# Fitting an antibody to a pyridoxamine 5'-phosphate oxidase domain protein

A site that mixes greasy side chains with polar and charged groups poses a chemical problem: a binder must cover the former without stranding the latter away from water or a bonding partner. Here such a site lay across helices, strands and loops of a pyridoxamine 5'-phosphate oxidase N-terminal domain-containing protein from Eubacteriales.

Target sequence: MNKAYEFLKGCGTFFYSTVDGDKPRVRPFGFLMMFEDKLYFGMGKQKESFKQTVANPNVELCALNKDNAWIRVRGTAVLDDRQEVMDAVFETSPMLKNIYNEKTGNVLGNFYLKDGYAEIADMRGNFESFTF

Starting antibody Fv: VH: QITLKESGPTLVKPTQTLTLTCSFSGFGVSIARVDIGWIRQPPGKALEWLALIFADDLKLHTTSLKTRLTISKDTSKNQVVLTMTNMDPVDTATYYCARLSHGKHEFGLFFDIWGQGTTVTVSS VL: ELVLTQPPSVSAAPGQKVTISCSGSSSSLLIGYVSWYQQLPGTAPKLLIYDDDERASGIPDRFSGSKSGTSATLGITGLQTGDEADYYCGTFDLAQETFVFGGGTELTVL

Backbone model:
Amino acid sequence: MNKAYEFLKGCGTFFYSTVDGDKPRVRPFGFLMMFEDKLYFGMGKQKESFKQTVANPNVELCALNKDNAWIRVRGTAVLDDRQEVMDAVFETSPMLKNIYNEKTGNVLGNFYLKDGYAEIADMRGNFESFTF
Amino acid sequence: QITLKESGPTLVKPTQTLTLTCSFSGFGVSIARVDIGWIRQPPGKALEWLALIFADDLKLHTTSLKTRLTISKDTSKNQVVLTMTNMDPVDTATYYCARLSHGKHEFGLFFDIWGQGTTVTVSS
Amino acid sequence: ELVLTQPPSVSAAPGQKVTISCSGSSSSLLIGYVSWYQQLPGTAPKLLIYDDDERASGIPDRFSGSKSGTSATLGITGLQTGDEADYYCGTFDLAQETFVFGGGTELTVL
């Protein structure tokens, strides 16, 4: 069981942070899966987020849950173009198959997070951290 | 040029199964290549999405009615069929089929062509 | 589950401007895109706006859309009596894989 995955999935939407040269960039994402005991996420290969992730794989995910607790998850994004990863993504979320295909012209790039580190906190002084 | 038309019974008894058909017309266009949804509207109330069927046969259903709904395509007749089991008076509504379309953005989905609707009354 | 909240009604005089809000109950609207629909009395809904701010074919430029955060807005300028209708926002919630409509707004032109 991956606690970071369960927290992020419970939030639905998370913010994905990248580095663009020496400048931070952030945008919302909505898909995660566990596959081969790794946390996977993805984006269109033509997106600036994909280019930034490839150029600098030091990334962070952040989300706020309904109880106003938040998670920050960081690590090294590793591109994984294996077909079995893509098959797992489409099995996990069949809707993504209708977004990323020849008809739309969108191509999905999938990453897993290596050397993951997570912090969970709230405004009441609760704090927890762990690696994965 | 593309039109959608709903058909089916106008009166259904409680517990019966409702079957609605969405007919797709326009030369050179096949229902097999379009995405179709069903939406209902009880009298004087808001629109409620029911189900979607995509060109690749992926099917989505509203969570609350998932066990009562079946959506399918009949490509030989250029139709989409919605079946709803165990009808109840609260299911009285106008039922629409509509084409789902994709915008410029990966997650921009919307209904761009609507049928005229068919009114179904559920009464004992 | 995502809920889209709209005011039940709005009104203004001919020639005036109105806005209709659509507020999302969750952050899912941040990655989604809003569409707007007009339903004239006794008719089927008609698409006005898609992708937050794109007008559908044949829709005059006095109709506009925008989105900021988890809130979307339909703007109508130069109000005409023919604009009297119900207006709905809608979006696809990718996380739940469902399409969601707002509760609708009745526009009265006085």
């Amino acid at each position: 069981m991956n606690k970071a995955y369960e927290f992020l999935k419970g939030c639905g939407t998370f913010f994905y942070s990248t580095v663009d040269g020496d400048k931070p960039r952030v945008r919302p994402f909505g898909f995660l899966m566990m596959f081969e005991d790794k946390l996977y996420f993805g984006m269109g290969k033509q997106k600036e987020s994909f280019k930034q992730t490839v150029a600098n794989p030091n990334v962070e995910l952040c989300a706020l849950n309904k109880d106003n607790a938040w998670i920050r998850v960081r690590g090294t994004a590793v591109l994984d173009d294996r077909q079995e990863v893509m098959d797992a993504v489409f099995e996990t979320s069949p809707m993504l198959k209708n977004i990323y295909n020849e008809k739309t012209g969108n191509v999905l790039g999938n990453f897993y997070l290596k050397d993951g580190y997570a912090e969970i906190a709230d405004m009441r002084g609760n704090f927890e951290s762990f690696t994965f | 040029q593309i039109t959608l038309k709903e058909s089916g019974p106008t009166l259904v008894k409680p517990t019966q199964t409702l079957t609605l058909t969405c007919s797709f017309s326009g030369f050179g266009v096949s229902i097999a290549r379009v995405d179709i949804g069903w939406i209902r509207q009880p009298p004087g109330k808001a629109l409620e999405w029911l189900a979607l069927i995509f060109a690749d046969d992926l099917k989505l259903h509203t969570t609350s009615l998932k066990t009562r709904l079946t959506i399918s395509k009949d490509t030989s007749k250029n139709q989409v069929v919605l079946t709803m089991t165990n009808m109840d008076p609260v299911d009285t509504a106008t039922y629409y089929c509509a084409r789902l379309s994709h915008g410029k953005h990966e997650f921009g989905l919307f209904f761009d062509i609507w049928g005229q609707g068919t009114t179904v009354t559920v009464s004992s | 589950e995502l809920v889209l909240t709209q005011p039940p009604s709005v009104s203004a005089a001919p020639g005036q401007k109105v806005t209709i809000s659509c507020s999302g109950s969750s952050s899912s609207l941040l990655i989604g895109y809003v569409s707007w629909y007009q339903q004239l009395p006794g008719t089927a809904p008609k698409l006005l706006i898609y992708d937050d701010d794109e007008r559908a074919s044949g829709i005059p430029d006095r109709f506009s859309g925008s989105k900021s955060g988890t809130s979307a807005t339909l703007g109508i300028t130069g109000l005409q009596t023919g604009d009297e209708a119900d207006y709905y926002c809608g979006t696809f919630d990718l996380a739940q894989e469902t399409f969601v409509f707002g509760g609708g707004t009745e526009l009265t032109v006085l």

The prefixes H: and L: mark the antibody's heavy and light chains, each numbered sequentially; residues without a prefix belong to the target. All structures, and all verdicts on whether binding rose, fell or held, came from computation rather than experiment.

(1) The first substitution was L:leucine 94 to phenylalanine, in CDR-L3, where the leucine lay against the helical residues Met95 and Leu96. The result was expected to be a far stronger binder than the start and became the best design so far. The ring kept Met95 and exchanged Leu96 for Ile99, probably covering this hydrophobic face more fully. That apparently outweighed losing the L:Ser27 backbone hydrogen bond to Thr13 and the packing of L:Glu97 against Met95.

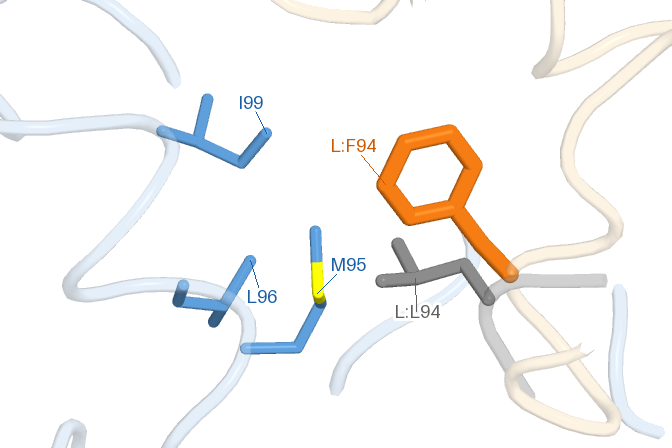
L:Leucine 94 (gray) to phenylalanine (orange), with the target's Met95, Leu96 and Ile99 (blue). Each close-up shows one of several predicted models, with close polar atoms joined by dashes; the text goes by what most predictions agree on, which may be fewer bonds.

(2) In CDR-L1, L:serine 28 to glutamine lengthened a side chain that only grazed Thr13. Predicted binding stayed about the same, and the serine was retained. Glutamine formed a hydrogen bond to Thr13, but this may simply have replaced a bond to water.

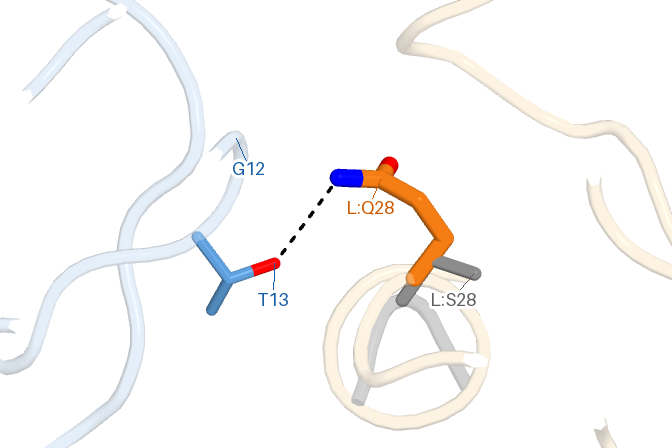
L:Serine 28 to glutamine, beside Gly12 and Thr13.

(3) The next design changed H:leucine 60 to histidine, at a CDR-H2 position in marginal contact with Met95. It was expected to bind about as well as the best design so far and was set aside. Histidine touched Met95 just as lightly, which suggested that little had been gained or lost.

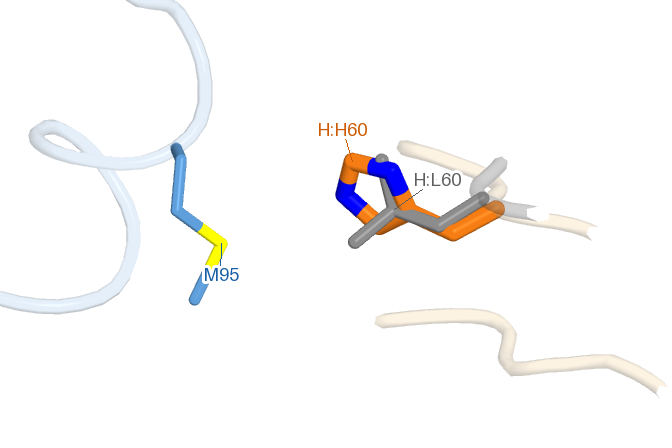
H:Leucine 60 to histidine, near Met95.

(4) The substitution L:serine 28 to isoleucine returned to the position that brushed Thr13. A weaker binder was predicted, so the serine stayed. Isoleucine found no lasting contact with the target. Since serine and glutamine were both tolerated, this edge position probably suited a polar side chain better than a branched hydrophobic one.

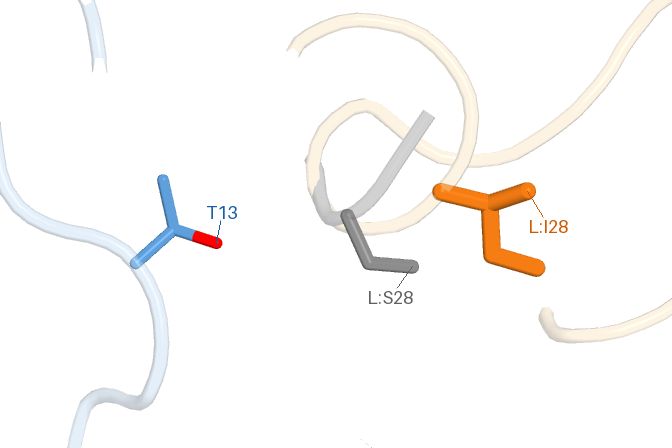
L:Serine 28 to isoleucine, near Thr13.

(5) In CDR-H2, H:phenylalanine 54 to threonine replaced a ring that rested on Met95 and Asn98. This design was expected to be a stronger binder, and the substitution was carried forward. Threonine scarcely reached Asn98, but H:Asp35 and H:His102 now hydrogen-bonded to that residue, and the histidine also packed against it. H:Asp56 gave up its own bond to Asn98, and L:Leu30 lost contact with Phe15. Removing the ring may have let better-placed polar partners approach the asparagine's amide.

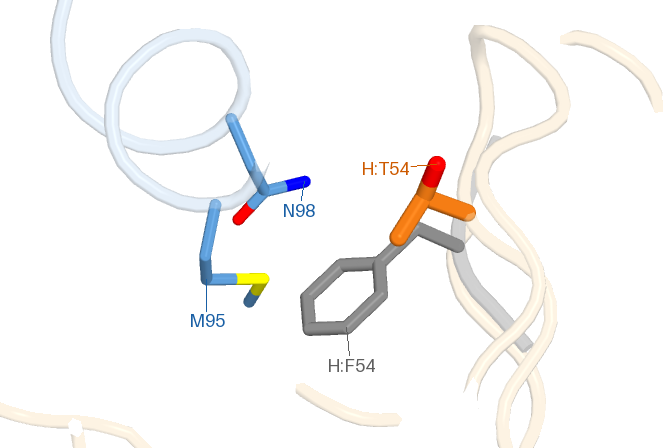
H:Phenylalanine 54 to threonine, with Met95 and Asn98.

(6) Changing H:aspartate 35 to glycine removed the CDR-H1 carboxylate that hydrogen-bonded to Asn98. The prediction was for a far weaker binder, and the aspartate was kept. The complex could not be modelled reliably, so its contacts offered no explanation. Loss of the hydrogen bond and a more flexible backbone were both plausible causes.

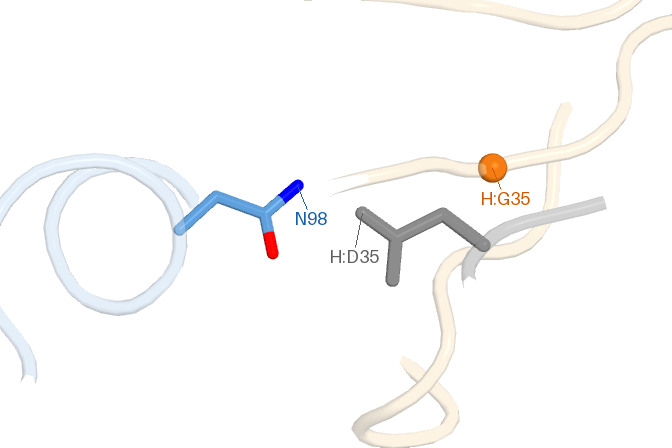
H:Aspartate 35 to glycine, with Asn98.

(7) The substitution L:isoleucine 31 to serine altered a CDR-L1 residue that lay across Pro28, Phe29 and Gly30. The design was rejected, as it was expected to be a much weaker binder. Serine only skimmed Thr13 and Pro28, and L:Ser27 lost a hydrogen bond to Thr13. A small hydroxyl-bearing side chain presumably could not cover this largely nonpolar stretch.

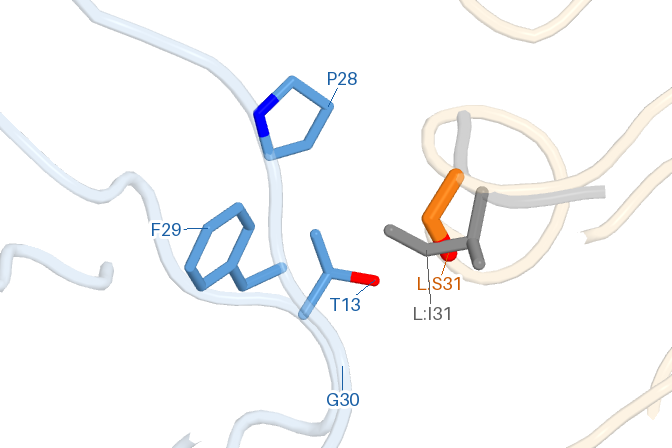
L:Isoleucine 31 to serine, with Thr13, Pro28, Phe29 and Gly30.

(8) In CDR-H3, H:phenylalanine 107 to arginine put a positive charge where a ring had pressed against Ile99. Expected binding was weaker, and the phenylalanine remained. Arginine made no persistent target contact, and H:Leu109 lost its hold on Ile99, although H:Glu106 gained packing against Asn106. The strongly hydrated guanidinium group was probably a poor partner for the hydrocarbon of Ile99.

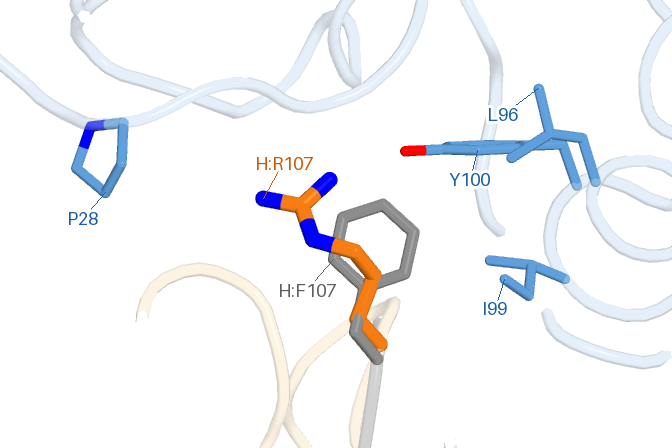
H:Phenylalanine 107 to arginine, with Pro28, Leu96, Ile99 and Tyr100.

(9) The substitution H:leucine 60 to phenylalanine revisited the residue at the fringe of Met95. Predicted to be a stronger binder, this became the best design so far. The ring packed against both Pro94 and Met95. Nearby, H:Thr54 settled against Asn98, H:Leu58 traded Met95 for Lys97, and H:Leu109 moved from Ile99 to Met95. Because the smaller, more polar ring of histidine had made no clear difference, the benefit likely required both size and hydrophobicity.

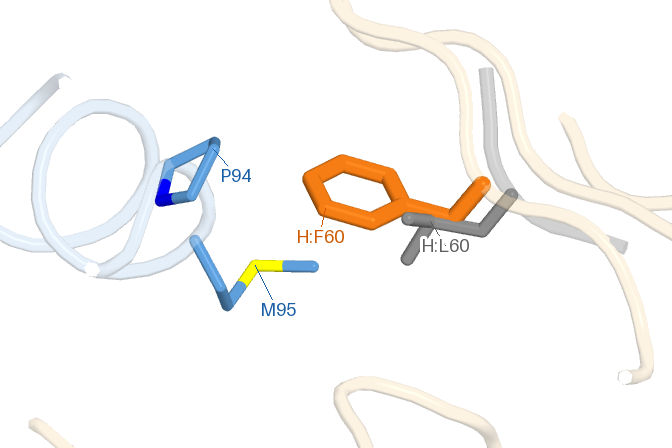
H:Leucine 60 to phenylalanine, with Pro94 and Met95.

(10) Next came L:serine 27 to arginine, in CDR-L1, where serine had both side-chain and backbone hydrogen bonding with Thr13. The design was expected to be a comparable binder and was not adopted. Arginine preserved the backbone bond and reached the backbone of Leu64, while a salt bridge between H:Asp35 and Lys103 disappeared. The polar gains and losses may have roughly cancelled.

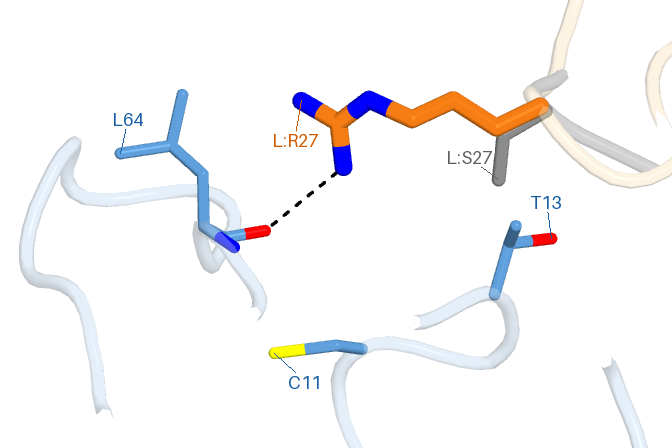
L:Serine 27 to arginine, with Cys11, Thr13 and Leu64.

(11) Changing H:phenylalanine 111 to tyrosine added a hydroxyl to a CDR-H3 residue with no stable target contact. Modelled binding was essentially unchanged, and the phenylalanine stayed. Tyrosine did not engage the target either. The salt bridge from H:Asp35 to Lys103 was again lost, suggesting that it contributed little.

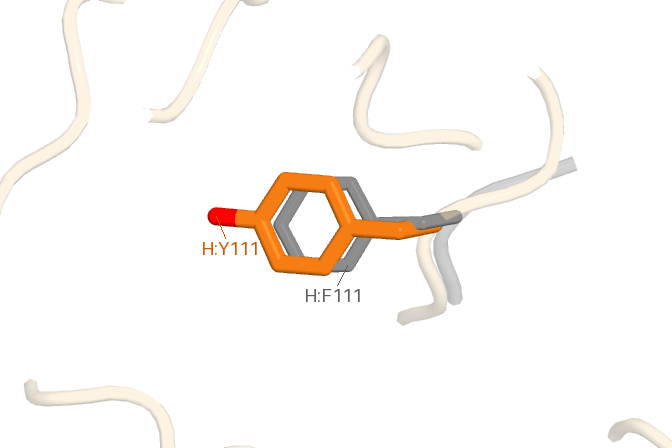
H:Phenylalanine 111 to tyrosine, with no target residue close enough to draw.

(12) The substitution H:glutamate 106 to glycine removed a CDR-H3 side chain that formed a salt bridge with Lys47, hydrogen-bonded to Gln46 and Tyr100, and lay against Ile99 and Tyr100. This design was expected to be a weaker binder and was dropped. Glycine made only glancing contact with Ile99 and Asn106. New packing by H:Phe107 against Leu96 and Tyr100, and by L:Leu30 against Thr13, apparently did not make up for the lost polar network.

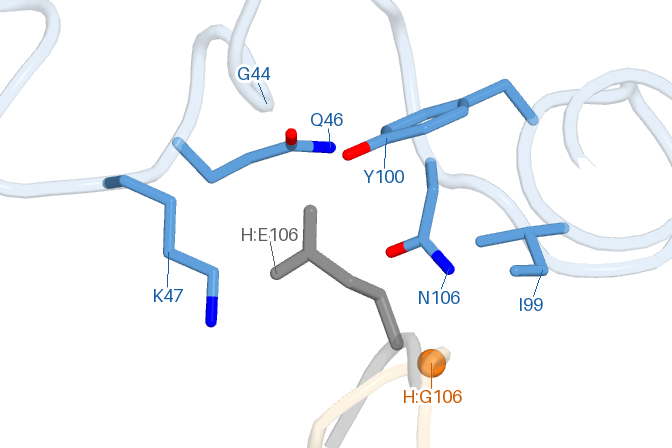
H:Glutamate 106 to glycine, with Gln46, Lys47, Ile99, Tyr100 and Asn106.

(13) In CDR-L3, L:glutamate 97 to arginine reversed the charge of a residue that sat against Ser93 and Met95 and hydrogen-bonded to the Met95 backbone. A far weaker binder was expected, and the glutamate was retained. No trustworthy model of the complex emerged. One possible reason was that backbone NH groups near the start of a helix suit a carboxylate, whereas arginine's side chain cannot accept their hydrogen bonds.

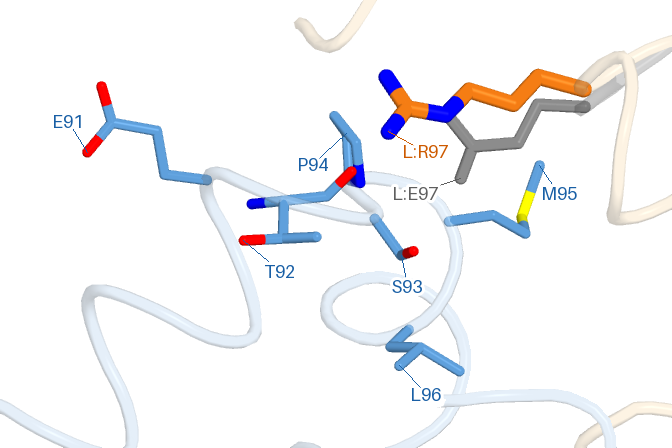
L:Glutamate 97 to arginine, laid onto the earlier design's pose, with target residues Glu91 through Leu96.

(14) The substitution H:leucine 109 to aspartate introduced a charge where CDR-H3 leaned on Met95. Predicted binding fell sharply, so the leucine stayed. Aspartate left Met95 and hardly met Asn98, while H:His102 lost its hydrogen bond to Asn98 and L:Ile31 lost Gly30. H:Phe107 gained contact with Leu96 and L:Glu97 bonded to Ser93, but a carboxylate in such nonpolar surroundings probably cost far more than these returned.

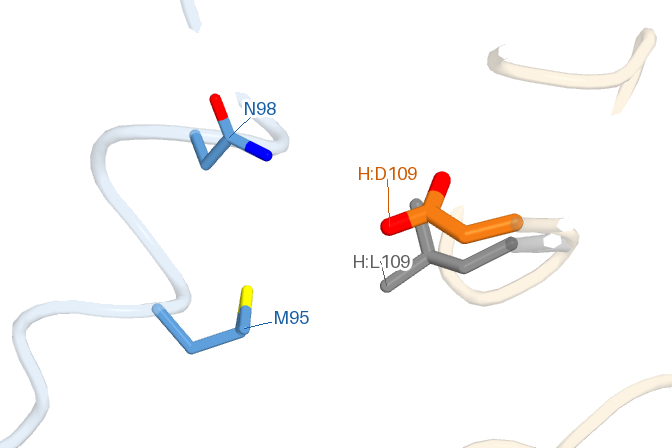
H:Leucine 109 to aspartate, with Met95 and Asn98.

The best design overall was design 9, which combined L:leucine 94 to phenylalanine, H:phenylalanine 54 to threonine and H:leucine 60 to phenylalanine. It was expected to be a far stronger binder than the start, and its interface was modelled with confidence.

Final sequence: VH: QITLKESGPTLVKPTQTLTLTCSFSGFGVSIARVDIGWIRQPPGKALEWLALITADDLKFHTTSLKTRLTISKDTSKNQVVLTMTNMDPVDTATYYCARLSHGKHEFGLFFDIWGQGTTVTVSS VL: ELVLTQPPSVSAAPGQKVTISCSGSSSSLLIGYVSWYQQLPGTAPKLLIYDDDERASGIPDRFSGSKSGTSATLGITGLQTGDEADYYCGTFDFAQETFVFGGGTELTVL

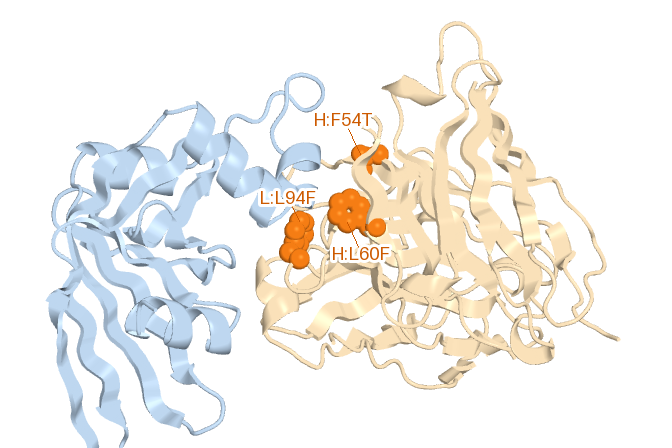
The whole final complex, with the target pale blue, the antibody pale orange and the side chains that differ from the start as orange spheres.

Taken together, the predictions favored hydrophobic cover for the helical patch of Pro94, Met95 and Ile99, supplied by L:Phe94, H:Phe60, H:Phe107 and H:Leu109, and for Pro28 through Gly30, supplied by L:Ile31. Beside Asn98 they preferred the small, polar H:Thr54 to a ring, with H:Asp35 and H:His102 as hydrogen-bonding partners. They also favored carboxylates at H:Glu106, facing Gln46, Lys47 and Tyr100, and at L:Glu97, facing the Met95 backbone. The polar substitutions at L:Ser27, L:Ser28 and H:Phe111 brought no predicted advantage. By the same predictions, the changes to avoid were placing charge against Met95 or Ile99, trading L:Ile31 for a small polar residue, removing or reversing the interface carboxylates, and putting a branched hydrophobic side chain in place of L:Ser28.